# Minibinder edits against an EFTu/EF1A C-terminal domain protein

The target was a translation elongation factor EFTu/EF1A C-terminal domain-containing protein from Gammaproteobacteria.

Target sequence: MKVSAKVTFLYIERPPHGFRYTGSVWPRIHYLGNVDTSCRLIFEDGVEAFDGDTVELAMGFLDDTIHEARIYNGMPFELFVMDIKIAEGQILNIEK

Starting minibinder: GVDVDLIIRVKGNRFIADVRVEYDGKISERTFVFEMPPLPEFMTFEQGFKIAMQVKKELMKELGVDDINFLPTFKDEN

This is the structural model for those sequences.
Amino acid sequence: MKVSAKVTFLYIERPPHGFRYTGSVWPRIHYLGNVDTSCRLIFEDGVEAFDGDTVELAMGFLDDTIHEARIYNGMPFELFVMDIKIAEGQILNIEK
Amino acid sequence: GVDVDLIIRVKGNRFIADVRVEYDGKISERTFVFEMPPLPEFMTFEQGFKIAMQVKKELMKELGVDDINFLPTFKDEN
């Protein structure tokens, strides 16, 4: 399953502070139905995002079967690390 | 103010925090090494995030400041 999303990273510190996201990024995804599982945000080489940025990213999951019947184009979701919400997003495209 | 660039590099069971501090027109560099039990790949980002927040707190205490300009980056080198 190939999934892309539009992801907006939130300020978790006061500006101009922030976290820089690039490389191997594994938050937990939350969406309707109380799903709370690890996902991977896939950044191409040289691509980065800071708090406040919106980027389009490919997404990976540990187990696609958990998500296949639940996610849909336009679905909103939230991303967490520990107990901190770091981003909001929307599914853009799903190819099975 | 105080500017801190932090890169958390993951190699094997080590989390390596390379820190560059700009304070009062001066630059200093430091490296911290944290050895962890083996972690699955999907847990390394959260552990790196925890280390980044810990390093931030320790630097604020050492420098005697209430806040720092903190830009952590996580790199998995496995």

Every structure and outcome here was computed, and none was measured in an assay.

## Binder helix 1 and strand 4

The first candidate, F49Y, was flagged as up in predicted affinity. In the binder's helix, Phe49 had packed against target Ile12, Phe19 and Val81. Tyrosine, the same ring with a hydroxyl added, kept the last two but lost Ile12, and binder Phe70 lost a backbone hydrogen bond to target Gly18. These contacts did not explain the gain. The candidate became the parent, the design on which further edits were built.

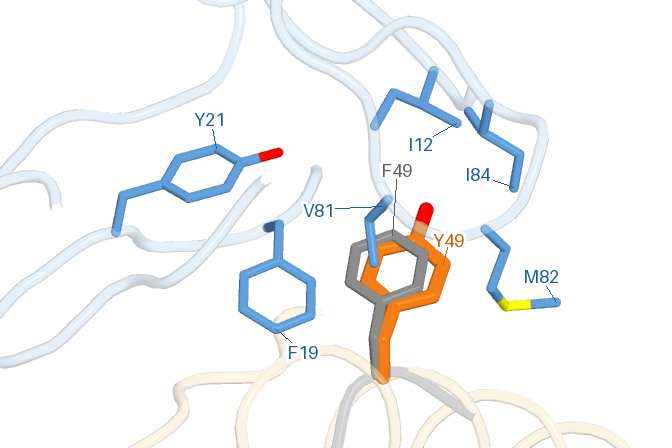
F49Y, with the old side chain in gray, the new one in orange, and target residues including Ile12, Phe19 and Val81 in blue. Each close-up shows one of several predicted models, with close polar atoms joined by dashes; the description keeps to bonds found in a majority of the models.

Under the L71D variant, interaction with the target was predicted to be strongly disfavoured. Leu71, on binder strand 4, had rested against target Arg20 and Phe50, and with aspartate no reliable complex emerged. An acid near arginine can look attractive, but a short, charged side chain was probably a poor substitute for leucine's nonpolar packing. The parent kept Leu71.

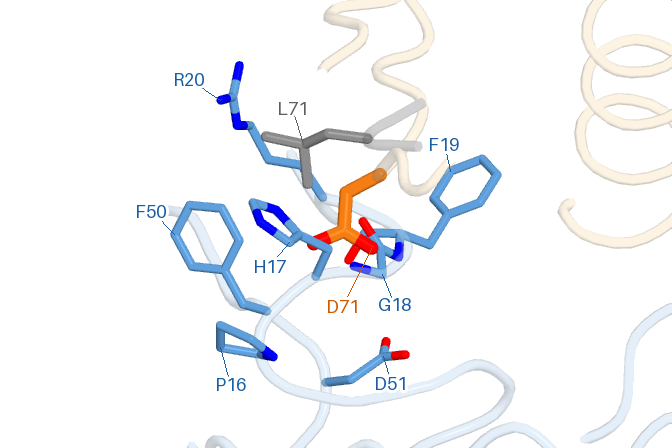
L71D laid onto the parent's pose, near target Phe19, Arg20 and Phe50.

With T44R, predicted binding went up. Neither threonine nor arginine at this helix position made steady contact with the target, so the effect may have been indirect. Elsewhere, binder Tyr49, Phe70 and Pro72 all gained packing against target Pro16, while binder Lys56 lost its salt bridge to target Glu13. A better fit around that target loop was one plausible reason. T44R joined F49Y in the parent.

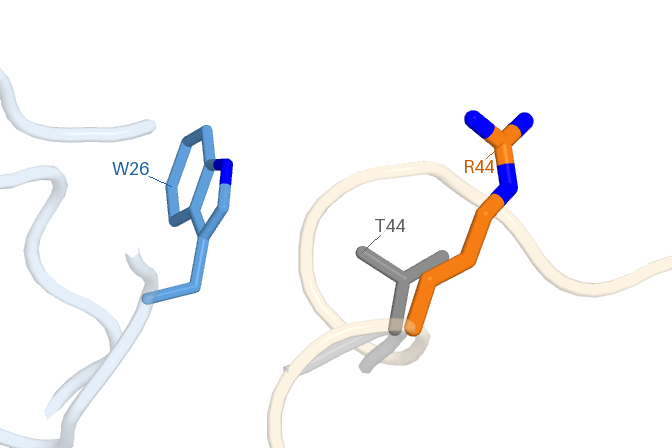
T44R, shown with target Trp26.

For T73E, the affinity prediction came back about flat. Thr73, on binder strand 4, had packed against target Arg20. Glutamate kept that contact, added a salt bridge to the same arginine and reached target Thr22. The charge pair may have only repaid the cost of taking both groups partly out of water. The edit was not kept.

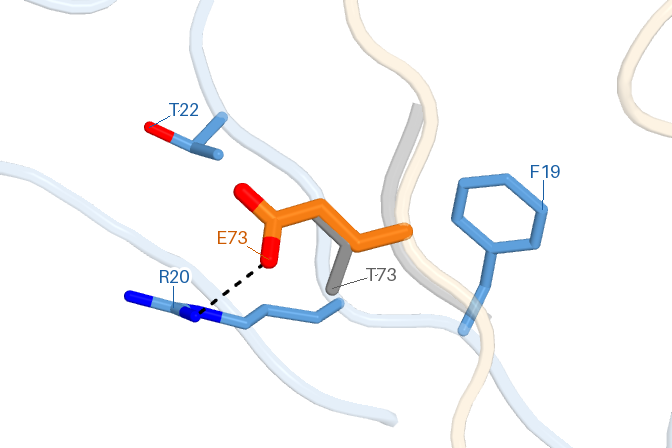
T73E beside target Phe19, Arg20 and Thr22.

## Along the helix and the following loop

Under F45W/Y49R/D67E, the modelled interaction was heavily disfavoured, and the parent stood. Binder Phe45 had contacted target Phe19, Tyr21, Val25, Trp26 and Val81, while binder Tyr49 lay against target Pro16, Phe19, Val81 and Met82. Asp67, in a binder loop, had no steady partner. The candidate could not be placed with confidence. A bulkier ring or a new charge on this hydrophobic surface could have been responsible, but the edits were not separated.

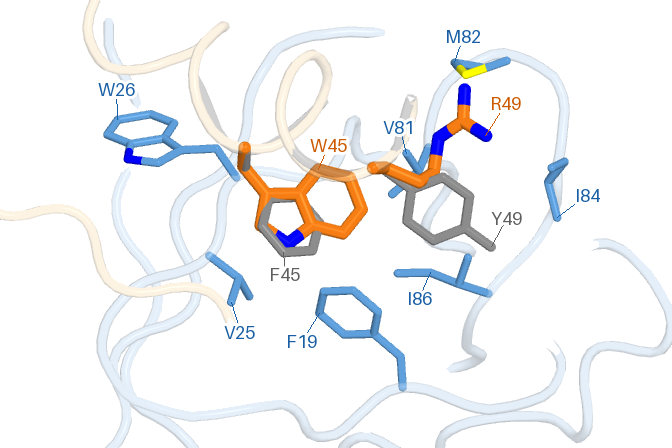
F45W/Y49R laid onto the parent's pose, with target Phe19, Trp26, Val81 and Met82.

On V55I, predicted binding went down sharply. Val55, in the binder's helix, had no lasting contact with the target, yet one extra methylene left the candidate without a dependable bound arrangement. The interface contacts offered no explanation, though disturbed packing within the binder was a possibility. Valine stayed.

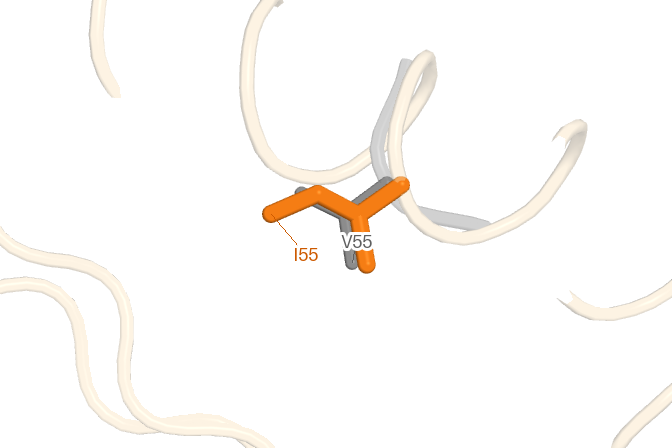
V55I laid onto the parent's pose, with no target residue close enough to draw.

E46G/K50I/I68N was flagged as far down in predicted affinity and was dropped. In the binder's helix, Glu46 had packed against target Val81 and Met82 and hydrogen-bonded to the Met82 backbone, and binder Lys50 had also leaned on Met82. Ile68, in the binder's loop, had only grazed target His17. No convincing complex remained. Glycine removed the hydrogen-bonding side chain and may have loosened the helix, although either other edit could have contributed.

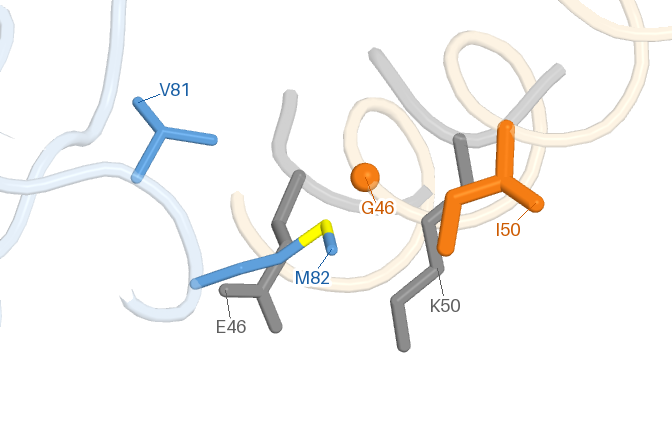
E46G/K50I laid onto the parent's pose, next to target Val81 and Met82.

## The binder's strands

Under the L6V/Y23K/K75R variant, interaction with the target was predicted to be favoured. These positions lay on binder strands 1, 2 and 4, respectively, and none held a steady target contact before or after. The contacts therefore did not account for the improvement, and no single edit could take the credit. All three were carried forward with F49Y and T44R.

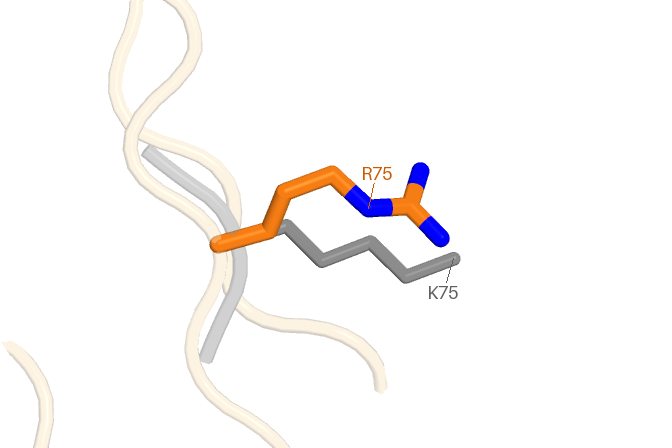
K75R, with no target residue near enough to be shown.

With F70M, predicted binding stayed about where it was. Phe70, on binder strand 4, had packed against target Pro16, whereas methionine only brushed target Pro16 and Gly18. That suggested the ring added little over a flexible nonpolar chain here. The parent retained phenylalanine.

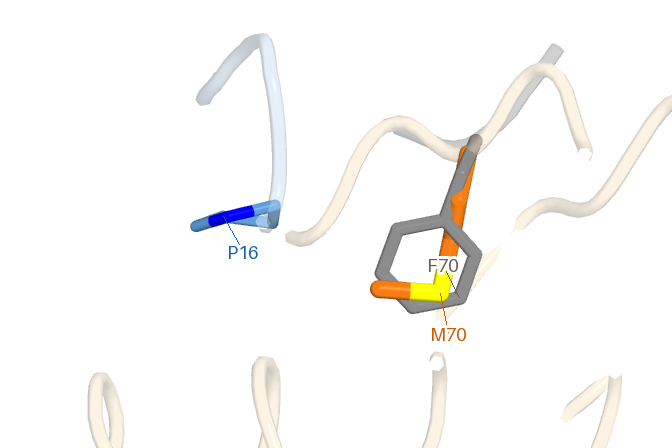
F70M beside target Pro16.

## The patch around target Trp26

For F45L/K56T/L71I, the affinity prediction came back far lower. At binder position 45, leucine kept target Val25, Trp26 and Val81 and added Pro27, but lost Phe19 and Tyr21. Lys56, in the binder's helix, had packed against target Pro16 and hydrogen-bonded to its backbone and to target His17, whereas threonine merely skimmed target Pro15 and Pro16. Binder Ile71 kept leucine's target partners, Phe19, Arg20 and Phe50.

The binder also shifted, losing Tyr49's packing against target Pro16 and the hydrogen bonds from its Glu46 and Thr73 to target Met82 and Arg20, respectively. The shorter side chains at 45 and 56 seemed the likelier causes, though neither was isolated. None of the edits was kept.

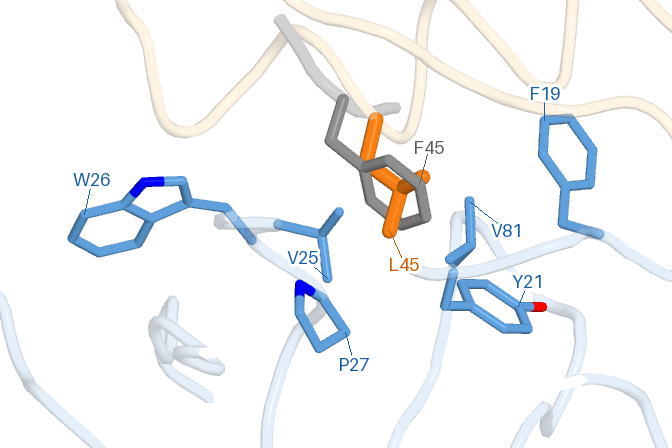
F45L among target Phe19, Tyr21, Val25, Trp26, Pro27 and Val81.

Under F42L, the computed interaction was strongly disfavoured. Phe42, in the binder's helix, had sat against target Trp26, Ser38 and Leu62, and the leucine candidate found no trustworthy placement. Hydrophobicity alone was apparently insufficient, perhaps because a broad, flat ring fitted better beside the tryptophan. Phe42 stayed.

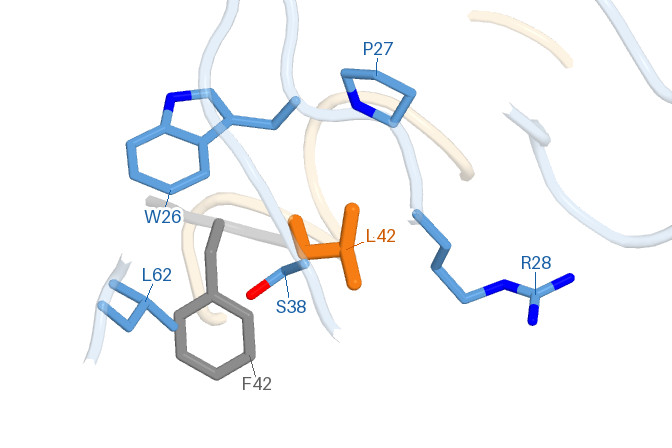
F42L with target Trp26, Ser38 and Leu62.

On F45Y, predicted binding fell steeply, so the parent was unchanged. Binder Phe45 had been surrounded by target Phe19, Tyr21, Val25, Trp26 and Val81, and tyrosine gave no reliable complex. Its hydroxyl probably lacked room or a hydrogen-bonding partner in this nonpolar pocket. The same swap had helped at binder position 49, which showed how much a side chain's surroundings mattered.

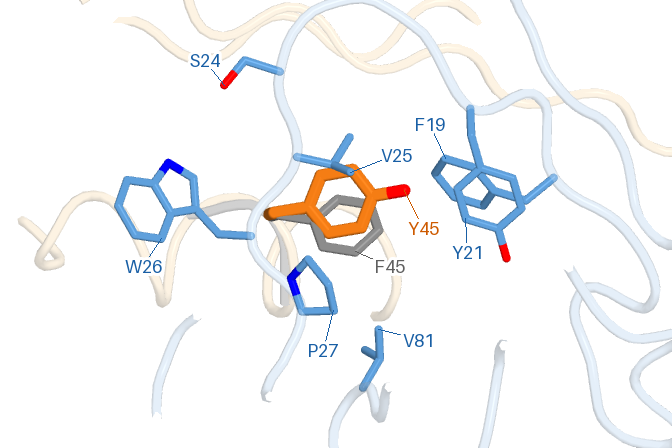
F45Y laid onto the parent's pose, among target Phe19, Tyr21, Val25, Trp26 and Val81.

E41H/F42Y/M53F was flagged for a large drop in predicted affinity and was discarded. All three edits lay in the binder's helix. Glu41 had packed against and hydrogen-bonded to target Trp26, Phe42 had covered target Trp26, Ser38 and Leu62, and Met53 had only lightly touched target Pro15, Pro16 and Met82. With the candidate's placement uncertain, a lost hydrogen bond, a buried hydroxyl and added bulk all remained possible causes.

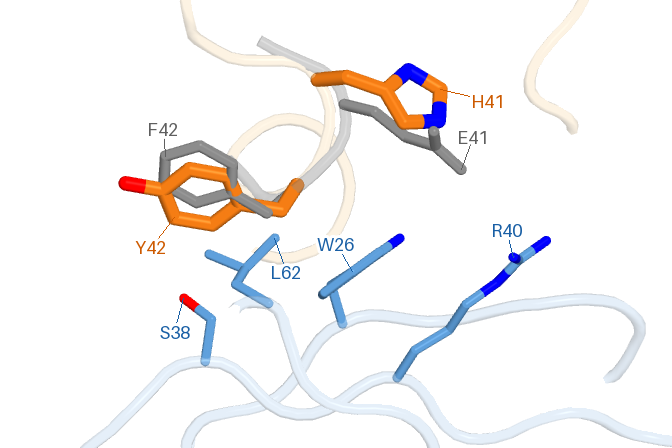
E41H/F42Y laid onto the parent's pose, near target Trp26, Ser38, Arg40 and Leu62.

Under E41I alone, interaction with the target was predicted to be severely disfavoured. Isoleucine's side chain could not reproduce binder Glu41's hydrogen bond to target Trp26, and no well-defined complex was obtained. Together with the histidine-containing candidate, this suggested that glutamate's particular reach and polar tip mattered, even next to an aromatic residue. The parent kept Glu41.

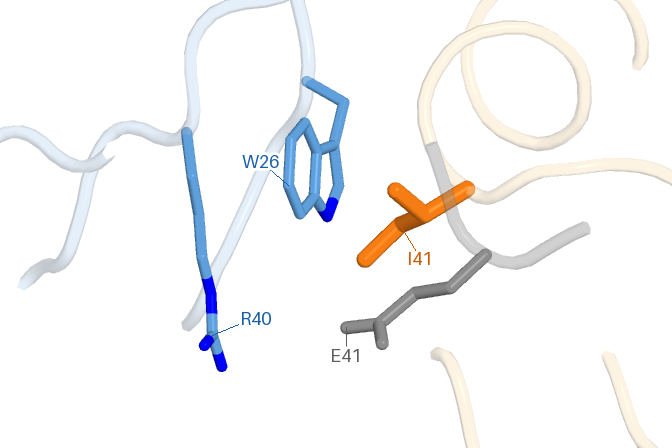
E41I laid onto the parent's pose, beside target Trp26 and Arg40.

With F45Y/K50L/P72Y, predicted binding went far down, and the edits were set aside. Binder Phe45 had filled its hydrophobic pocket and binder Lys50 had touched target Met82. Pro72, on binder strand 4, had packed against target Pro16 and Phe19 and shared a backbone hydrogen bond with target Arg20. The candidate had no credible bound position. Since F45Y had done similar damage alone, little could be learned about the other two edits.

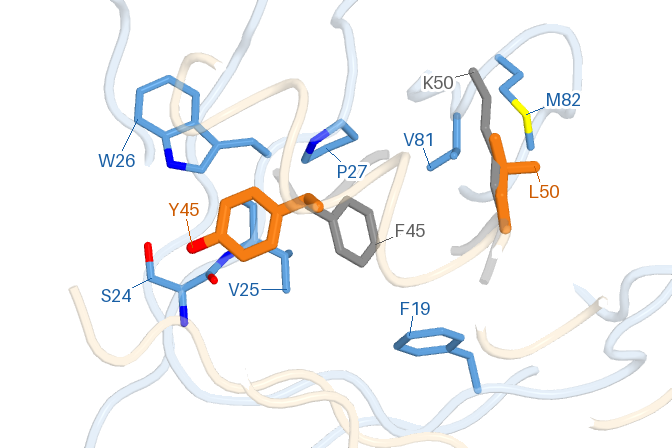
F45Y/K50L laid onto the parent's pose, with target Phe19, Trp26, Val81 and Met82.

## The surface around target Phe19

For Y49F/E58D/R75K, the affinity prediction came back lower. Restoring binder Phe49 kept target Phe19, Val81 and Met82 and traded Pro16 for Ile12 and Ile86, while binder Glu41 gained a hydrogen bond to target Ser24. Binder positions 58, in the helix, and 75 had no steady target contact in either form. The result fitted the earlier preference for Tyr49, but the other edits could have shared the blame. Despite the added contacts, the parent stood.

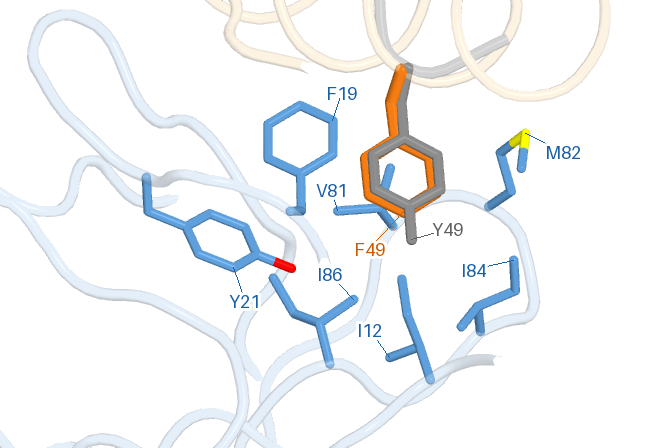
Y49F with target Ile12, Phe19, Val81, Met82 and Ile86.

Under F42I/Y49F/P72F, the modelled interaction was strongly disfavoured. Binder Ile42 still touched target Trp26, Ser38 and Leu62, while binder Phe49 exchanged target Pro16 and Met82 for Ile12 and Ile86. Binder Phe72 kept target Phe19 and the backbone hydrogen bond to Arg20, but lost Pro16.

Binder Lys56 also left target Pro16, instead packing against target Glu13 and forming a salt bridge with it. Target Phe19 lost binder Phe45 and picked up binder Met53. Withdrawal from Pro16 or loss of the ring at position 42 could have explained the drop, but neither was isolated here. The edits were not kept.

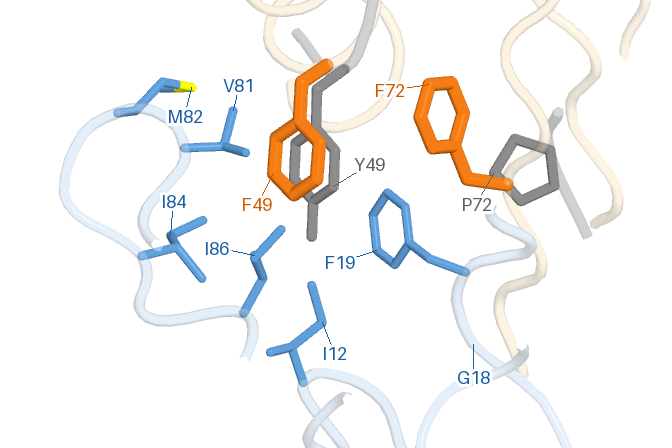
Y49F/P72F with target Ile12, Gly18, Phe19, Val81 and Ile86.

## The whole interface

The best design carried L6V/Y23K/T44R/F49Y/K75R. It was predicted to bind far better than the starting design, with a confidently modelled interface.

Final sequence: GVDVDVIIRVKGNRFIADVRVEKDGKISERTFVFEMPPLPEFMRFEQGYKIAMQVKKELMKELGVDDINFLPTFRDEN

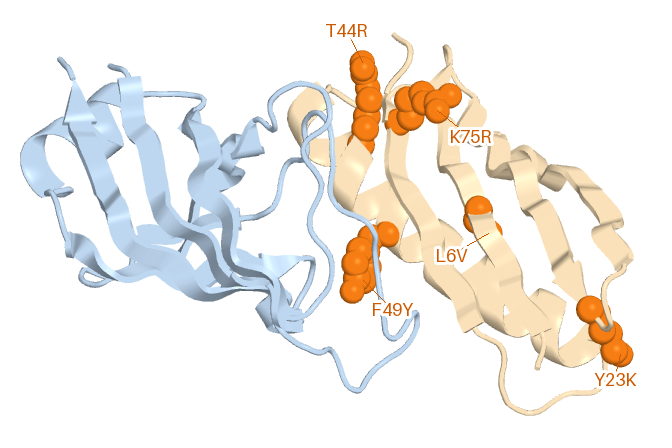
The final complex, with the target in pale blue, the binder in pale orange, and side chains that differ from the start as orange spheres.

The predictions favoured a binder helix presenting aromatic rings to the target's hydrophobic surface. That meant phenylalanine at 42 against target Trp26 and Leu62, phenylalanine at 45 among target Phe19, Tyr21, Val25, Trp26 and Val81, and tyrosine at 49 spanning target Pro16, Phe19, Val81 and Met82. Long polar side chains supplied the surrounding hydrogen bonds: binder Glu41 to target Trp26, Glu46 to the target Met82 backbone, and Lys56 to the target Pro16 backbone and His17. Of those three, only Glu41 was edited alone.

On binder strand 4, the predictions favoured a nonpolar side chain at 71 against target Phe19, Arg20 and Phe50, with binder Pro72 beside it pairing its backbone with target Arg20. Methionine at 70 and glutamate at 73 were tolerated without gain.

The changes to avoid, as modelled, were leucine at 42, a hydroxyl on the ring at 45, a purely nonpolar side chain at 41 and an acid at 71. Extra contacts did not guarantee better predicted binding, and positions without steady target contacts still mattered: T44R and the combined L6V/Y23K/K75R helped, while the seemingly mild V55I was very costly.